Fitting a Minibinder to the Basic Surface of a DUF448 Protein

Arginine and lysine pose a double problem for a binding partner: their charged tips need water or polar groups, while their long hydrocarbon stems can pack against nonpolar ones. A site rich in both, spread over strands, loops and helices, was presented by the DUF448 domain-containing protein of a Clostridiales bacterium. All structures and binding effects described here came from computer models, and none was measured.

Target sequence: MTGKKVPMRTCIACRACKEKKDLLRIVKTNEGIVPDASGKLSGRGAYVCYDSVCVAKMKKTKALNRAFSCDVPESVYDGIEEAIKSENKS

Starting binder, a helical protein of 92 residues: QSMREKLILILSLMRNEYGMSKNEVADLFGEYIAMAPEISPKDLKLILDSFDKLLEENEYISAEAVLKIFESFPKYKKVFDRIADEILALLQ

Structure prediction before any mutation:
């Protein structure tokens, strides 16, 4: 049996088209907006590169505010920035 | 190719070629809709809230459900047509 094609997504900051696994999913849940490493959290997501330049651009432009059509607290952006720094230190 | 025909093909590819969950389907449509600069922030909220409602109320997202959302915003007909073409190009 052939497997399924790998989904492509676009980084919200740099617009690079990458396989979904190479991007960080950020999900709007009923409980808040959070990073989703599993890819399985319920809700609608947006994607960003694991690259501090992309995350800084996303934060500067407030790109999640448009993607989720709401005011996204700066603490959410800061948390994503911290999550990316932890991932890149490995 | 009508919008209905485009959406039927898009959702078929998403399901049959990619195995997308309803969340993944909504992710992709939401991505392209939010990228469209022609859509005002007020209208964007209405459109995206409609997709979020589909996610909450349904086990899957159908082509007919997406079509109903797009038809609710006829002033963006050309924008949605472009978005559908862009998504088809990505999936094919």
């Amino acid at each position: 049996m052939t497997g399924k094609k790998v989904p492509m997504r676009t980084c919200i900051a740099c617009r690079a088209c990458k396989e979904k696994k190479d991007l960080l999913r950020i999900v709007k849940t009923n409980e808040g907006i959070v990073p989703d490493a599993s890819g399985k959290l319920s809700g609608r997501g947006a994607y960003v590169c694991y690259d501090s330049v992309c995350v800084a651009k996303m934060k500067k432009t407030k790109a999640l505010n448009r993607a989720f059509s709401c005011d996204v607290p700066e603490s959410v952006y800061d948390g994503i920035e911290e999550a990316i720094k932890s991932e890149n230190k490995s | 190719q009508s919008m209905r025909e485009k959406l039927i093909l898009i959702l078929s590819l998403m399901r049959n070629e990619y195995g997308m969950s309803k969340n993944e389907v909504a992710d992709l449509f939401g991505e392209y809709i939010a990228m469209a600069p022609e859509i005002s922030p007020k209208d964007l909220k209405l459109i995206l809230d409609s997709f979020d409602k589909l996610l909450e109320e349904n086990e899957y997202i159908s082509a007919e459900a997406v079509l109903k959302i797009f038809e609710s915003f006829p002033k963006y007909k050309k924008v949605f047509d472009r978005i559908a073409d862009e998504i088809l190009a990505l999936l094919q």

The binder's first helix met the target's K4–P7 loop. Its second ran past target R9, T10, R25 and G43–Y47, and its third lay against target R44, R66 and S69. Each mutant was made from the best design so far.

(1) E17→K/Y32→F was a predicted step back from the starting design. Binder E17, in helix 1, had formed a backbone hydrogen bond with target K5. The lysine only grazed K5, and the bond from binder N16 to target K4 also disappeared. In helix 2, F32 lost the tyrosine's faint touch on target T10. Charge repulsion may have displaced the target loop, but neither swap was tested alone.

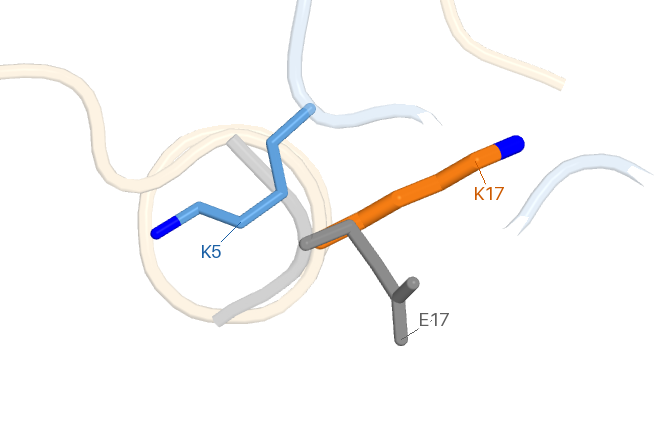
E17→K beside target K5, with the old side chain in gray, the new one in orange and target residues in blue. Dashes in these pictures mark polar contacts in a single prediction; the text counts only contacts that most of the models share.

(2) With L28→F on the binder, computed binding went down. Both side chains packed against target R9 from helix 2, so the contacts did not explain the loss. The larger, flatter ring may have fitted this space less well.

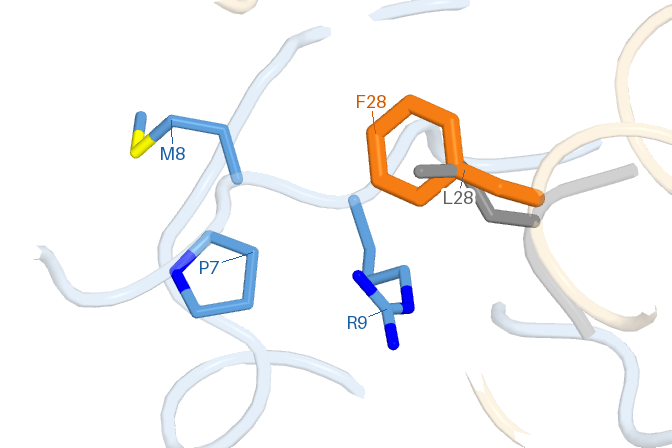
L28→F with target P7, M8 and R9.

(3) For the R15→Q/D27→E mutant, predicted affinity declined. Binder position 15, in helix 1, only brushed target K4 before and after. D27, in helix 2, had formed a salt bridge with target R25 and hydrogen bonds to Y47 and the G45 backbone. The longer glutamate kept these and also reached target R9 and R44. The added contacts thus brought no net benefit, though either swap could have been responsible.

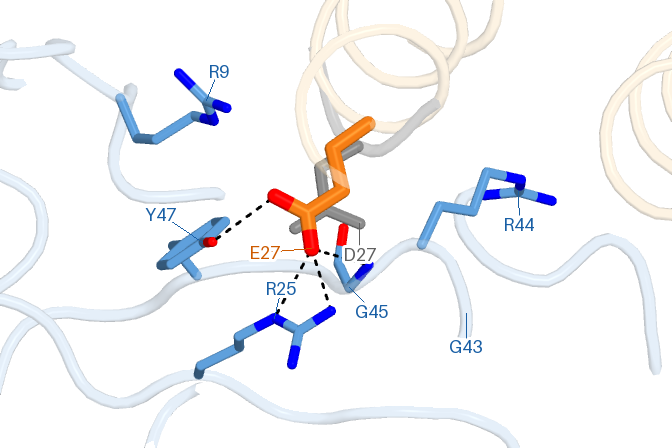
D27→E among target R9, R25, R44, G45 and Y47.

(4) The modelled affinity of M35→Q/L44→D/D49→L trailed far behind that of the best design so far. Binder M35, in helix 2, had packed against target R15. In helix 3, L44 had rested on target R66 and D49 had skimmed S69. The mutant had no reliable bound structure, leaving the cause uncertain, although it had given up nonpolar packing on both arginines.

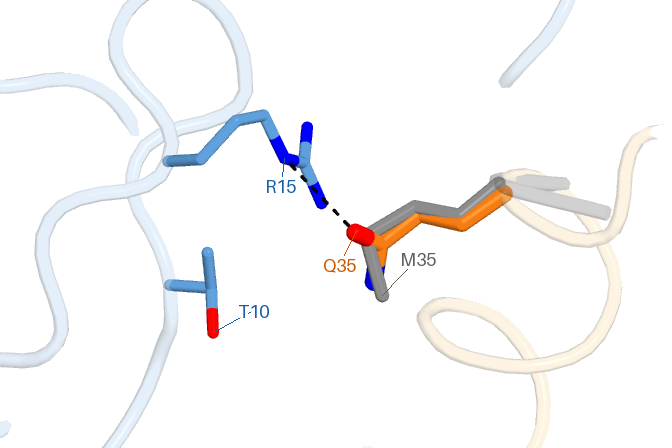
M35→Q near target T10 and R15.

(5) The P37→E/K77→A mutant outperformed the best design so far in predicted binding, and was carried forward. Binder position 37, in the loop after helix 2, still only grazed target R66, and position 77, in helix 5, had no lasting contact either way. Both swaps made the binder more negative, which may have suited the basic target, but no new contact accounted for the gain.

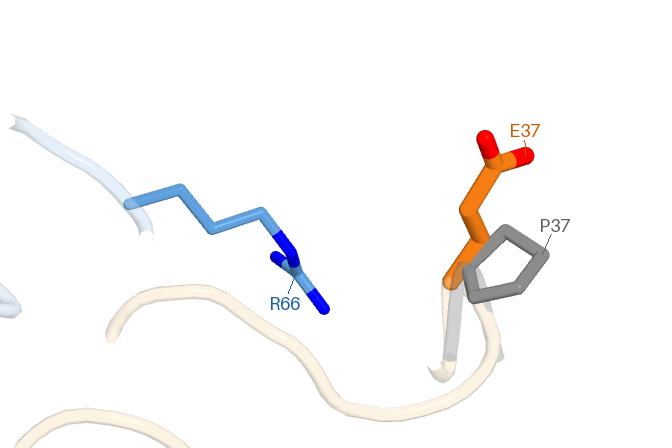
P37→E near target R66.

(6) Against the best design so far, E17→W/N23→T/D27→Q was predicted to be a much weaker binder. No dependable complex emerged. The swaps replaced the binder residue paired with target K5, the helix 2 asparagine bonded to the target's G43 backbone, and the aspartate bridging to target R25. A neutral glutamine could not supply that salt bridge, but its share of the loss was unresolved.

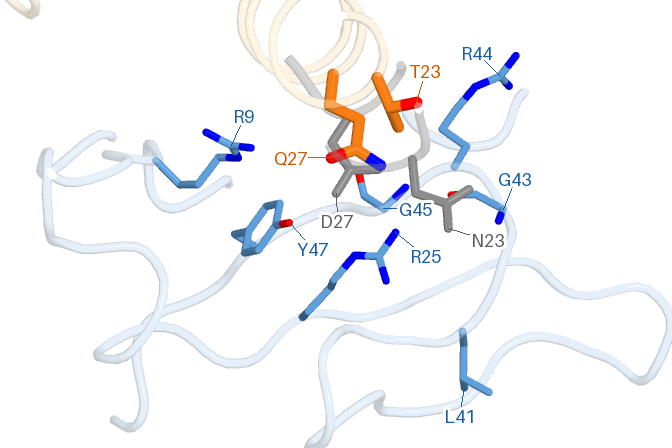
D27→Q and N23→T with target R25, G43, G45 and Y47.

(7) L90→Q was a computed improvement and became the best design so far. Near the end of binder helix 5, the leucine had hardly reached target M8, whereas the glutamine hydrogen-bonded to its backbone. An amide can satisfy an exposed peptide group as a hydrocarbon cannot, which probably explained the gain.

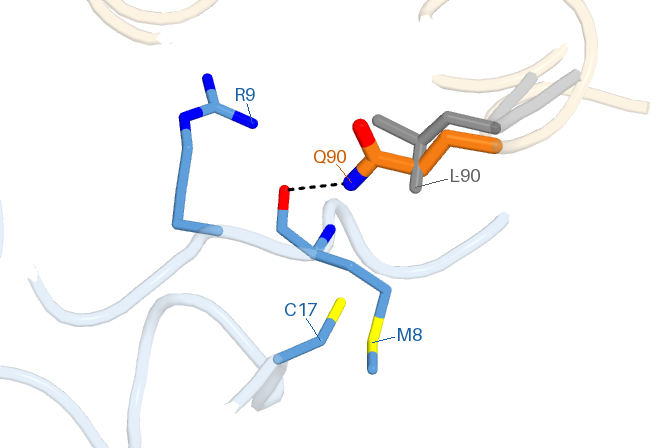
L90→Q beside target M8, R9 and C17.

(8) With L55→Y on the binder, predicted binding fell sharply. The leucine, in helix 3, had packed on target G43 and R44. The tyrosine held no stable contact, and binder A26 also left R44. A new backbone bond from binder L91 to target K5 did not compensate. The ring apparently could not reproduce leucine's close fit.

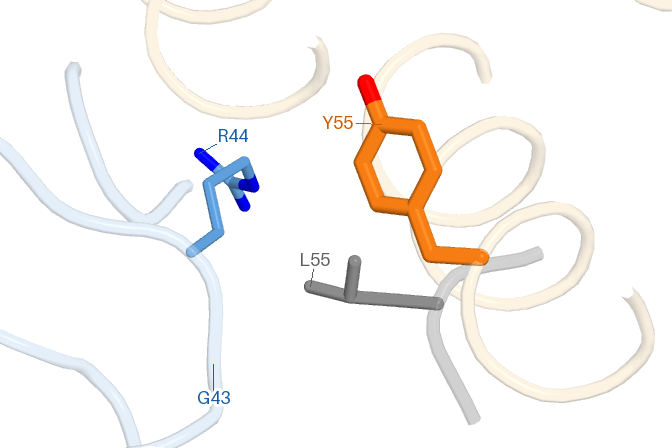
L55→Y near target G43 and R44.

(9) For the A34→I/L48→I/L55→A mutant, modelled affinity declined steeply. Binder I34, in helix 2, kept its backbone bond to target R66 and added packing on A67, while I48, in helix 3, still lay on target R44. A55, however, lost the leucine's contacts, A26 left R44, and binder D27 lost its salt bridge to R25 and hydrogen bond to G45. Gains elsewhere, including a bridge from binder E31 to target R9, fell short. The tyrosine result pointed to the loss of L55, though the other swaps may have contributed.

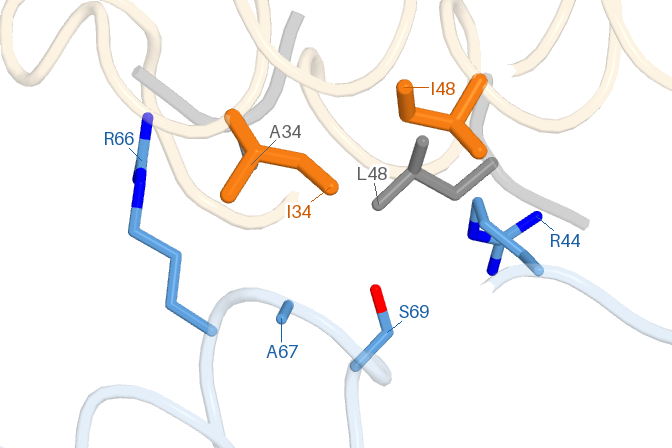
A34→I and L48→I with target R44, R66, A67 and S69.

(10) The affinity expected of D27→E/I33→A trailed that of the best design so far. Binder E27 again added target R9 to the aspartate's partners, and position 33, also in helix 2, remained at the fringe of target R66. Binder M35 gained packing on target T10, but A26 lost R44, and L55 lost both G43 and R44. Both mutants containing E27 had now fared worse, suggesting that the shorter acid fitted better, although each carried another swap.

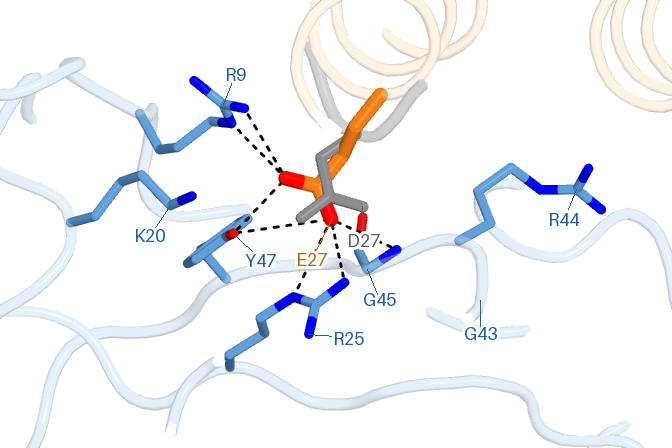
D27→E among target R9, R25, R44, G45 and Y47.

(11) In computed binding, the L44→E mutant greatly underperformed the best design so far. The binder's leucine had packed on target R66, but the glutamate only brushed R66 and S69 and formed no salt bridge. The backbones of binder A34, A36 and I39 all lost their hydrogen bonds to R66. The leucine probably held the arginine in position for them, a reading consistent with the earlier mutant containing L44→D.

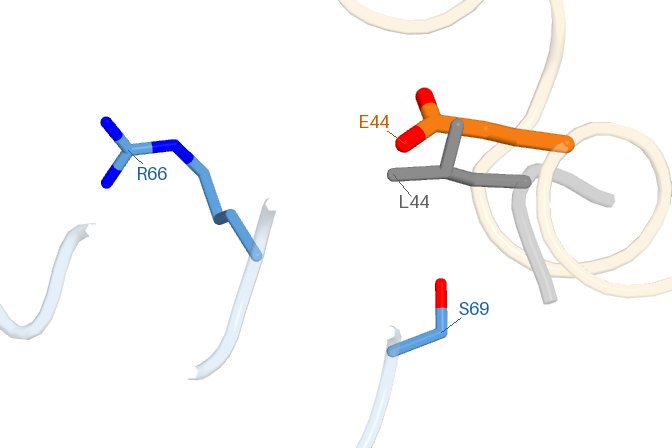
L44→E near target R66 and S69.

(12) Relative to the best design so far, L54→A was predicted to bind far more weakly. Neither side chain made sustained contact with the target from helix 3, yet binder A26 and L55 both came away from target R44. L54 probably supported the binder's own helical packing, and so shaped the interface from behind.

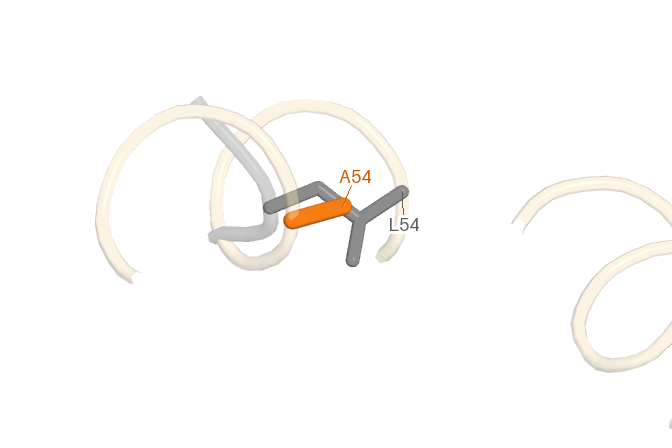
L54→A, with no target residue close enough to be drawn.

(13) E24→Q was a large predicted regression. In binder helix 2, the glutamine kept the backbone bond to target R9 but lost the salt bridge and packing with target K20, and binder A26 again left R44. Because the two side chains are nearly the same size, the missing charge was the likely cause.

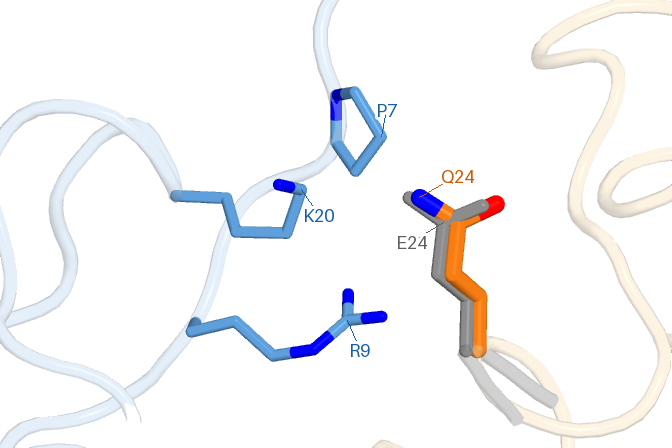
E24→Q with target P7, R9 and K20.

(14) With L28→F/A36→G on the binder, modelled binding went down. F28 still packed on target R9, and G36, in the loop, kept the backbone bond to target R66. Binder M20 gained packing on target P7, while Q90 lost its bond to M8. L28→F had already been unfavorable alone, so the glycine need not have been at fault.

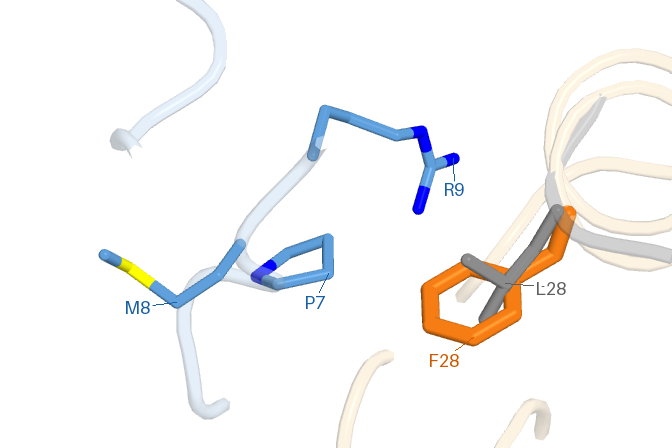
L28→F with target P7, M8 and R9.

(15) For the M35→E mutant, predicted affinity held about steady, and the swap was not kept. The binder traded packing on target R15 for a salt bridge with it. The ion pair may have just repaid the lost packing and the cost of stripping water from the charges.

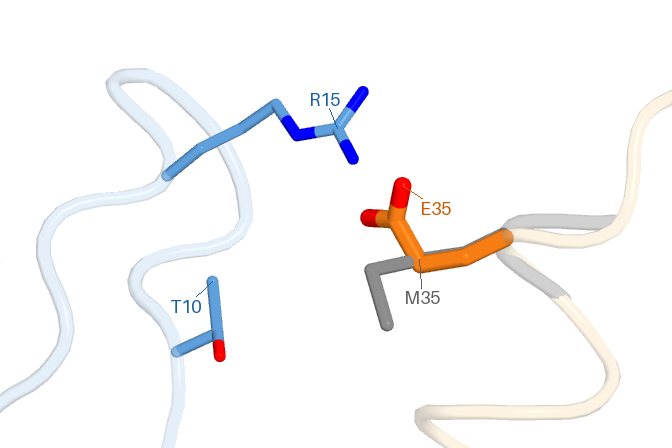
M35→E near target T10 and R15.

(16) The computed affinity of I39→L/L46→I/K78→R exceeded that of the best design so far, and the swaps were kept. Binder position 39, in the loop, went from a backbone bond with target R66 to a glancing touch. Positions 46, in helix 3, and 78, in helix 5, made no steady target contact before or after. These contacts did not explain the gain, which may have come from adjustments within the binder.

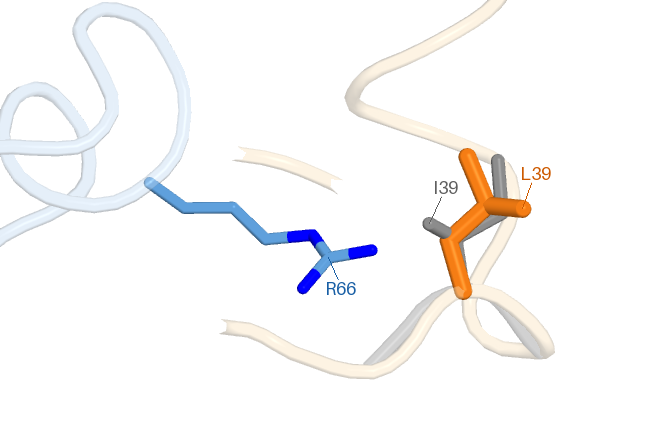
I39→L near target R66.

This last mutant was the best overall, combining P37→E/I39→L/L46→I/K77→A/K78→R/L90→Q. It had a confidently modelled interface and was predicted to bind far better than the starting design.

Final binder: QSMREKLILILSLMRNEYGMSKNEVADLFGEYIAMAEELSPKDLKIILDSFDKLLEENEYISAEAVLKIFESFPKYARVFDRIADEILAQLQ

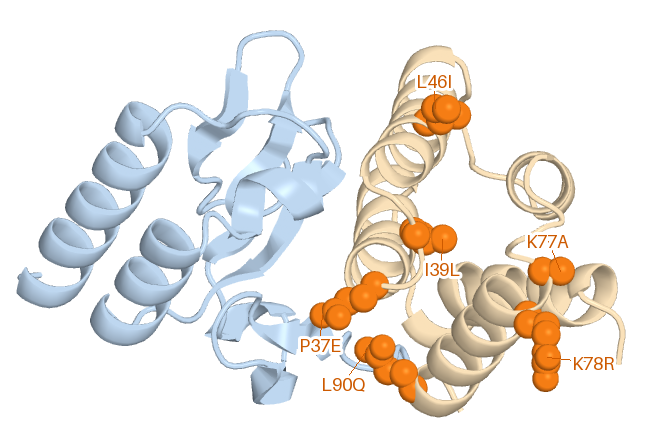
The final complex, with the target in pale blue, the binder in pale orange and side chains that differ from the start as orange spheres.

The predictions favored matching each basic residue of the target according to its setting. Acids suited binder position 24, facing target K20, and position 27, facing R25, where aspartate appeared preferable to glutamate. Binder D52 also bridged to target K28 and R44, though it was never varied. Leucine was favored at binder position 44 against R66, at 55 against G43 and R44, at 28 against R9, and at 54 behind the interface. Position 35 accepted either methionine or glutamate against target R15. At the edge, glutamine at binder position 90 usefully engaged the target's M8 backbone, and a more negative overall charge may have helped.

The models disfavored aromatic rings at binder positions 28 and 55, an acid at 44, a neutral amide at 24 and shortening of L54. Extra contacts did not pay when existing ones were disturbed, above all the packing around target R44 and the backbone hydrogen bonds to R66.